The starting design was a 117-residue nanobody modelled against a secretion system C-terminal sorting domain-containing protein from Cyclobacteriaceae.

Target sequence: MVYPNPSISEFNVKTEYKGKMDINFISLDTEYKKLITSISSEEKVNIENIPKGNYWIIITIEGDTVYKTRWVKNE

Starting nanobody: QLQLVESGGGLVQAGGSLRLSCTASGSAFFMGWFRQGPGKEREFVAVIDDSGDNIYYVDSVKGRFTISRDNAKNTLYLQMNSLKSEDTAVYYCAAYTFYENISNKYWGKGTRVTVSS

Structure prediction before any mutation:
């Protein structure tokens, strides 16, 4: 689970998994996409440079998709 | 290269219904419908993930449009009910592939929907 949604400056993943995650941001509205690798699920993810809009979020662990959702960046 | 072919567009009176289809040449992770009305930019209408568990609509179509997909046929649908003149647009199918953290987006050529008052 990702929160808050919508988000301005904070992006958190709620999970019991503690290891490395690849977090894919895929714009619904534009061609923008970004991969952010988080070393720990408790580490805050820096989303400052992600443009405002609607996104698919895909989280993978060791190449396997473990979570996917729609997410909104408000600012 | 994924190819997408839309069908089902046409002329319909306000209050009517249409069902759009989009057949993909292969499997896709996410699929969706976008539309572009006269003099407007293309806008998101509805999206669905591969399992059908994540479905989202633009507010203006909620309760009137239903997105669905048949993965065995690589086909996406949009059931459009209670159509309004403001729904007049070219409707585009979109598909998103995702493999090893690499995503690609593909577009169909569009199918025209005209809603007469």
């Amino acid at each position: 689970m990702v929160y808050p949604n919508p988000s301005i400056s904070e992006f958190n993943v709620k999970t019991e998994y503690k290891g490395k995650m690849d977090i894919n941001f895929i714009s619904l509205d534009t061609e923008y996409k970004k991969l952010i690798t988080s070393i720990s699920s408790e580490e805050k993810v820096n989303i400052e440079n992600i443009p405002k809009g609607n996104y698919w979020i895909i989280i993978t662990i060791e190449g396997d998709t473990v979570y996917k959702t729609r997410w909104v960046k408000n600012e | 290269q994924l190819q997408l072919v839309e069908s089902g567009g046409g002329l319909v009176q306000a209050g009517g219904s249409l069902r759009l289809s989009c057949t993909a040449s292969g499997s896709a992770f996410f699929m969706g419908w976008f539309r572009q009305g006269p003099g407007k930019e293309r806008e998101f209408v509805a999206v669905i993930d591969d399992s059908g568990d994540n479905i989202y609509y633009v507010d203006s179509v909620k309760g009137r449009f239903t997105i669905s997909r048949d993965n065995a046929k690589n086909t996406l649908y949009l059931q459009m009910n209670s159509l309004k003149s403001e729904d007049t647009a070219v409707y585009y199918c979109a598909a998103y592939t995702f493999y090893e953290n690499i995503s690609n987006k593909y577009w169909g050529k569009g199918t025209r929907v005209t809603v007469s008052s």

Residues are numbered sequentially along each chain, not by an antibody scheme. All structures and mutation effects were computed, not measured.

The nanobody lay mainly across the target's strands. Its Phe29, Phe30, Phe34, Val47, Tyr56 and Phe98 covered a hydrophobic surface formed by target Ile26, Leu28, Trp56 and Ile58. Binder Asp49 and Asp50 formed salt bridges with target Lys68, while binder Asn101 hydrogen-bonded to target Asp22, Asn24 and Thr60. Each trial was compared with the parent, the best design up to that point.

## Trial 1: Asn101Phe

Asn101Phe reduced predicted binding. Besides making its hydrogen bonds, the asparagine had rested against target Leu35. A phenyl ring cannot replace those bonds, but its placement was uncertain, so this explanation remained tentative.

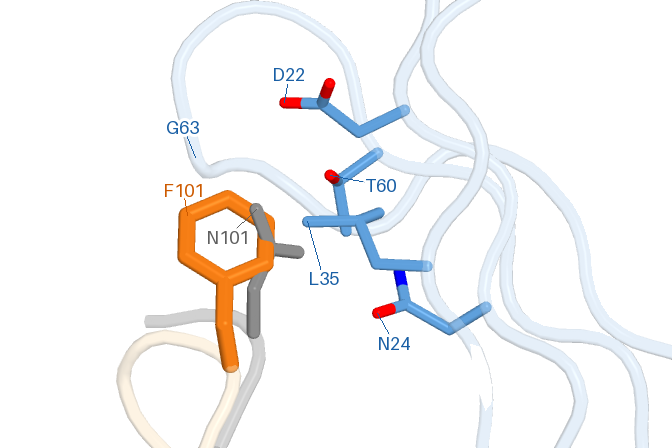
Asn101Phe, with the old side chain in gray, the new one in orange, and target Asp22, Asn24, Leu35 and Thr60 in blue. These views use one predicted model apiece and draw its polar contacts as dashes; some don't hold up in repeat predictions, and the text doesn't count them.

## Trial 2: Tyr96Phe

Tyr96Phe left predicted binding essentially unchanged and was not kept. The tyrosine had only grazed target Ile26, Ser27 and Leu28, whereas phenylalanine settled against Ile26. Other contacts shifted both ways, apparently with little net effect.

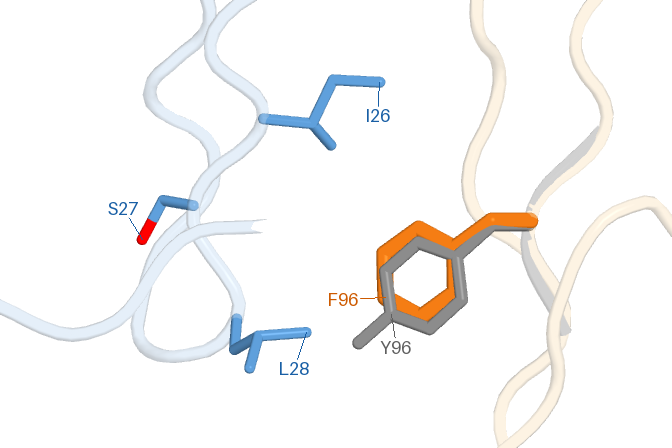
Tyr96Phe beside target Ile26, Ser27 and Leu28.

## Trial 3: Asn101Leu

Asn101Leu was predicted to destabilize the complex. Leucine is close to asparagine in size but lacks the amide that bonded to target Asp22, Asn24 and Thr60. Lost polarity was a plausible cause, although the leucine could not be positioned reliably.

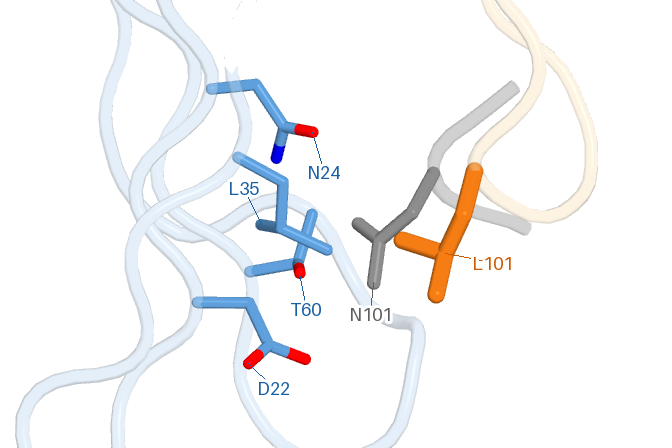
Asn101Leu with target Asp22, Asn24, Leu35 and Thr60.

## Trial 4: Glu100Lys

With Glu100Lys, predicted affinity increased. The glutamate had made no consistent contact, while lysine lay against target Gly63 and formed a salt bridge with Asp64. A positive charge probably suited this acidic stretch of the target, which also includes Glu62. This variant became the parent.

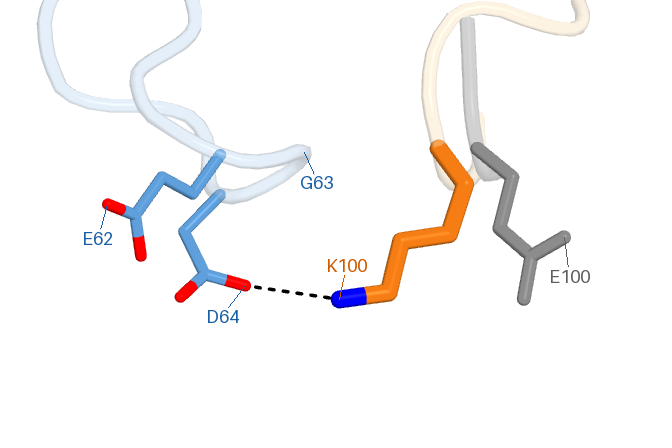
Glu100Lys near target Glu62, Gly63 and Asp64.

## Trial 5: Asn101His

Asn101His was expected to hurt binding. Histidine kept the hydrogen bond to target Asn24 and the contact with Leu35, but touched Asp22 and Thr60 without bonding to them. Binder Lys100 also lost its hold on target Gly63 and Asp64, suggesting that the ring disturbed the binder loop. Contacts gained elsewhere did not compensate.

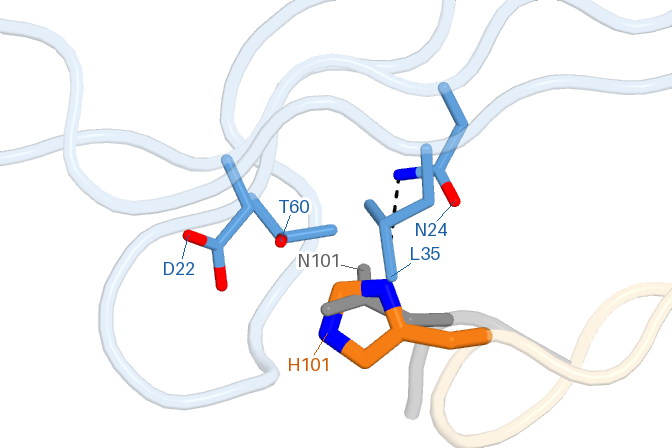
Asn101His among target Asp22, Asn24, Leu35 and Thr60.

## Trial 6: Phe98Trp

Phe98Trp decreased predicted affinity. Phenylalanine had sat against target Asn24, Ile26, Ile58 and Thr60. Tryptophan gave up the Thr60 contact while adding a hydrogen bond to target Thr65. The smaller ring apparently fitted this strand surface better.

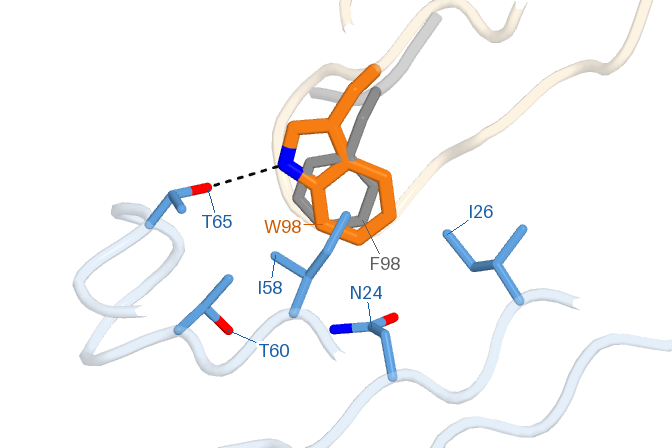
Phe98Trp with target Asn24, Ile26, Ile58, Thr60 and Thr65.

## Trial 7: Phe29Met

Phe29Met was predicted to improve binding and joined Glu100Lys in the parent. Phenylalanine had contacted target Ile58 and Lys68, of which methionine retained only Lys68. Elsewhere, binder Asn54 and Lys105 gained hydrogen bonds to the target backbone at Lys68 and Ser27, respectively, and binder Tyr96 reached target Trp56. The flexible methionine may have let the surrounding interface settle more closely.

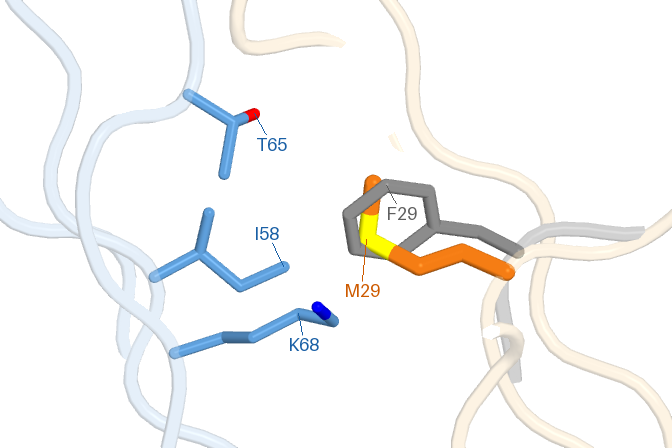
Phe29Met beside target Ile58, Thr65 and Lys68.

## Trial 8: Asn101Asp

Asn101Asp was predicted to impair binding. Aspartate preserved the shape of asparagine, its contact with target Leu35 and its hydrogen bonds to Asn24 and Thr60. However, it put a negative charge beside target Asp22, where the amide had made a hydrogen bond, so an attraction probably became a repulsion.

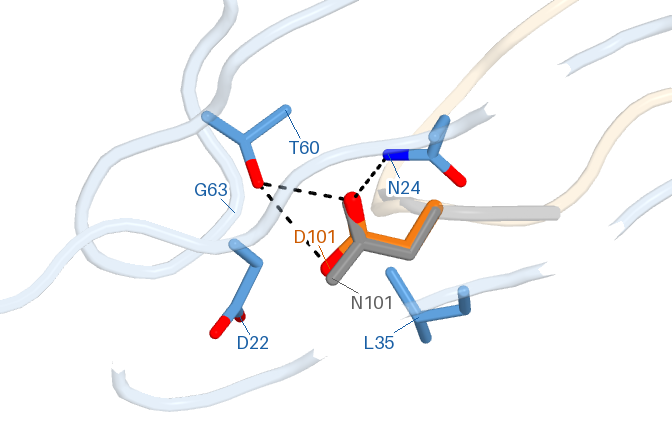
Asn101Asp with target Asp22, Asn24, Leu35 and Thr60.

## Trial 9: Asn101Leu

Asn101Leu, this time in the Phe29Met/Glu100Lys parent, again lowered predicted affinity. Leucine leaned on target Thr60 but made none of the asparagine's hydrogen bonds. As with histidine, the neighbouring Lys100 lost contact with target Gly63 and Asp64.

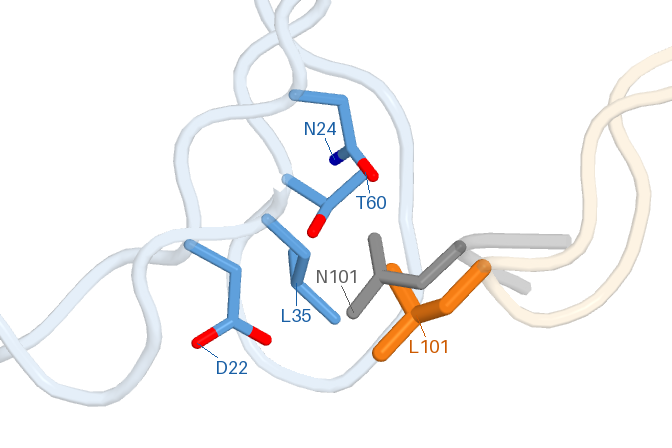
Asn101Leu amid target Asp22, Asn24, Leu35 and Thr60.

## Trial 10: Asn54Gln

After Asn54Gln, predicted binding was about the same, and the parent was retained. Glutamine still lay against target Trp56 but lacked the hydrogen bond to the Lys68 backbone, suggesting that this bond contributed little alone.

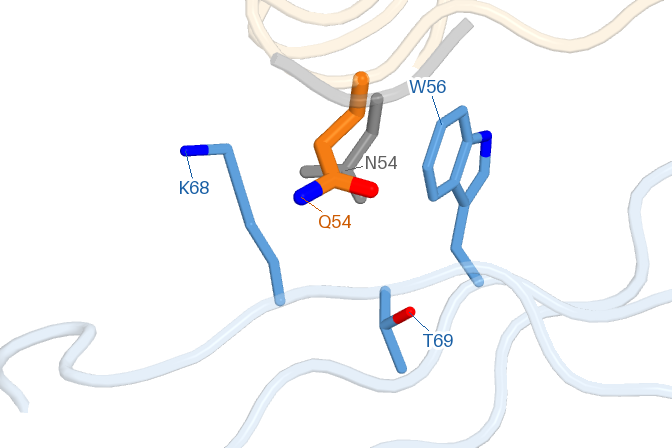
Asn54Gln near target Trp56, Lys68 and Thr69.

## Trial 11: Tyr96Trp

Tyr96Trp was predicted to stabilize the complex and was carried forward. In the parent, tyrosine had contacted target Leu28 and Trp56 and hydrogen-bonded to the Leu28 backbone. Tryptophan kept the packing without that bond, and its broader ring may have covered the hydrophobic patch more fully. Binder Tyr56 also gained a hydrogen bond to target Thr69, while binder Lys105 lost its bonds to the target backbone at Ser27 and Thr30.

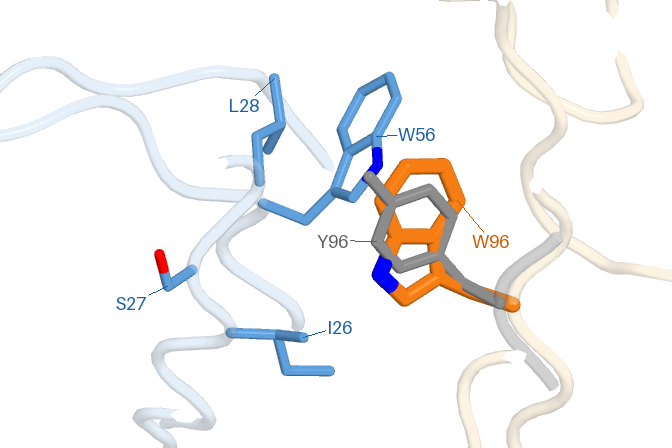
Tyr96Trp with target Ile26, Ser27, Leu28 and Trp56.

## Trial 12: Ile48Leu

Ile48Leu was neutral for predicted affinity and was set aside. Both side chains merely brushed target Trp56, so their different branching probably mattered little. A hydrogen bond appeared between binder Ser51 and target Lys68 without evident benefit.

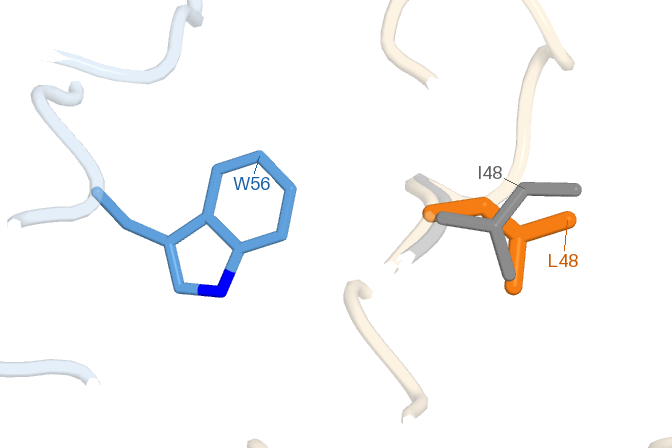
Ile48Leu beside target Trp56.

## Trial 13: Asn101Arg

With Asn101Arg, predicted binding was reduced. Arginine formed a salt bridge with target Asp22 and still touched Leu35, but the hydrogen bonds to Asn24 and Thr60 disappeared. Binder Lys100 lost target Gly63 and Asp64, and binder Met29 lost a contact it had acquired with target Thr65. A complementary charge was apparently not enough to offset these losses.

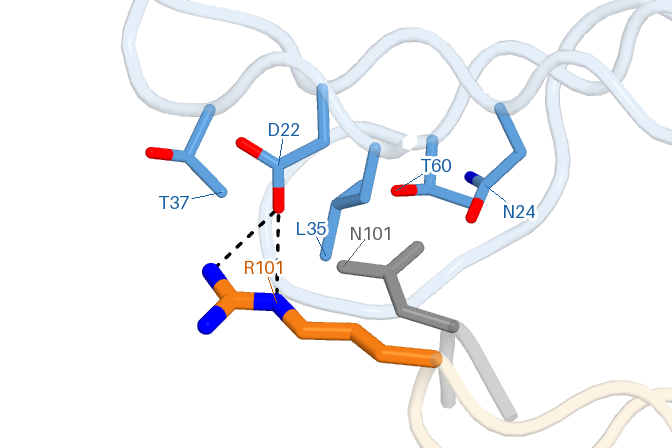
Asn101Arg among target Asp22, Asn24, Leu35, Thr37 and Thr60.

## Trial 14: Asn54Tyr

Asn54Tyr decreased predicted affinity. Tyrosine preserved the contact with target Trp56 and the bond to the Lys68 backbone, and added packing against Lys68 and Thr69. Binder Tyr56 lost its hydrogen bond to target Thr69, perhaps through crowding, but the contacts did not clearly explain the result.

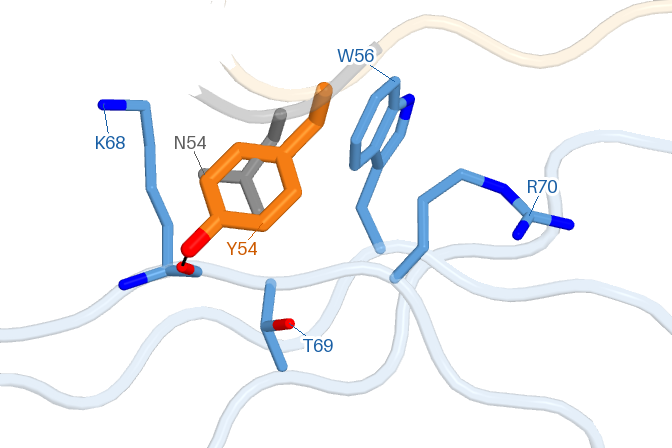
Asn54Tyr with target Trp56, Lys68, Thr69 and Arg70.

## Trial 15: Tyr56Glu

Tyr56Glu was expected neither to help nor to hurt, and was not adopted. The binder tyrosine had lain against target Trp56 and Arg70 and bonded to Thr69. Glutamate contacted only Arg70, with a salt bridge that may have balanced the losses.

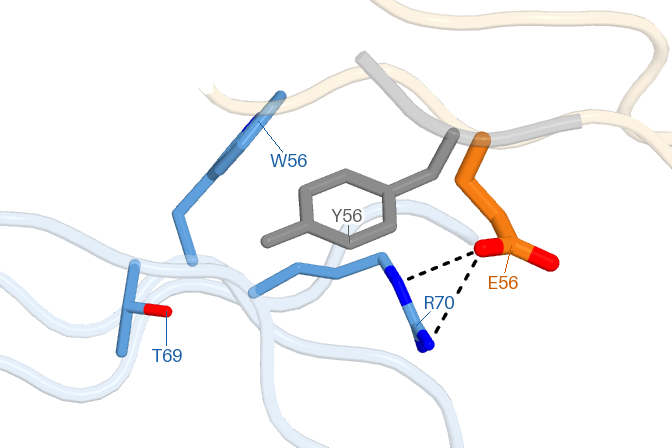
Binder Tyr56Glu near target Trp56, Thr69 and Arg70.

## Trial 16: Ser51Asp

Ser51Asp made no appreciable difference to predicted binding, so the parent stood. Serine had scarcely reached target Lys68, whereas aspartate formed a salt bridge with it. Binder Asp49 and Asp50 already engaged that lysine, which may have made another acid redundant.

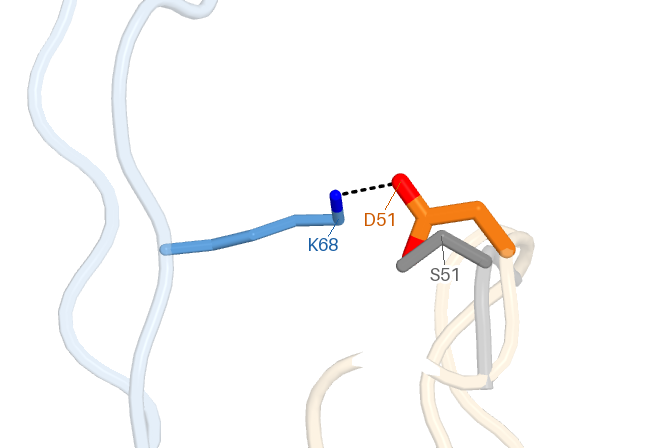
Ser51Asp beside target Lys68.

## Final design and target preferences

The best variant in the series was Phe29Met/Tyr96Trp/Glu100Lys. Its predicted binding was far better than that of the starting design, and its interface was modelled with moderate confidence.

Final nanobody: QLQLVESGGGLVQAGGSLRLSCTASGSAMFMGWFRQGPGKEREFVAVIDDSGDNIYYVDSVKGRFTISRDNAKNTLYLQMNSLKSEDTAVYYCAAWTFYKNISNKYWGKGTRVTVSS

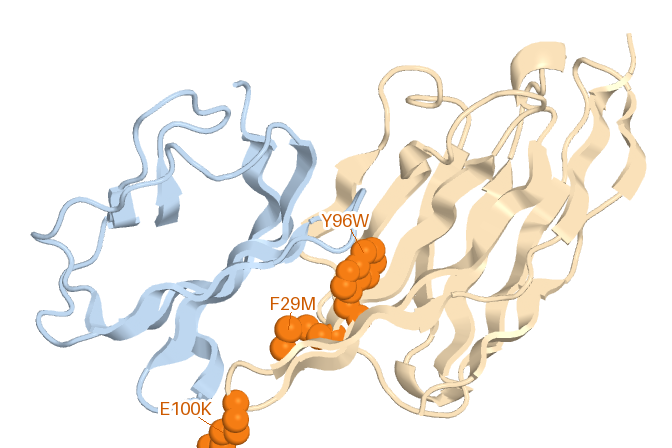
The whole final complex, with the target in pale blue, the binder in pale orange and the Phe29Met/Tyr96Trp/Glu100Lys side chains as orange spheres.

The predictions favored hydrophobic side chains matched to each site: tryptophan at binder position 96 against target Leu28 and Trp56, phenylalanine at 98 over target Ile26 and Ile58, and flexible methionine at 29 beside target Thr65 and Lys68. Binder Phe30, Phe34, Phe44 and Val47 added packing, and Asp49 and Asp50 paired with target Lys68, although none of these was varied. Among polar positions, the predictions favored a positive charge at binder 100, facing target Asp64, and a small neutral amide at 101, bonding to target Asp22, Asn24 and Thr60.

The mutations tried at binder positions 48, 51 and 56 were tolerated without predicted gain, as was glutamine at 54. The predictions argued against tryptophan at 98, tyrosine at 54 and every tested replacement of Asn101, whether aliphatic, aromatic or charged.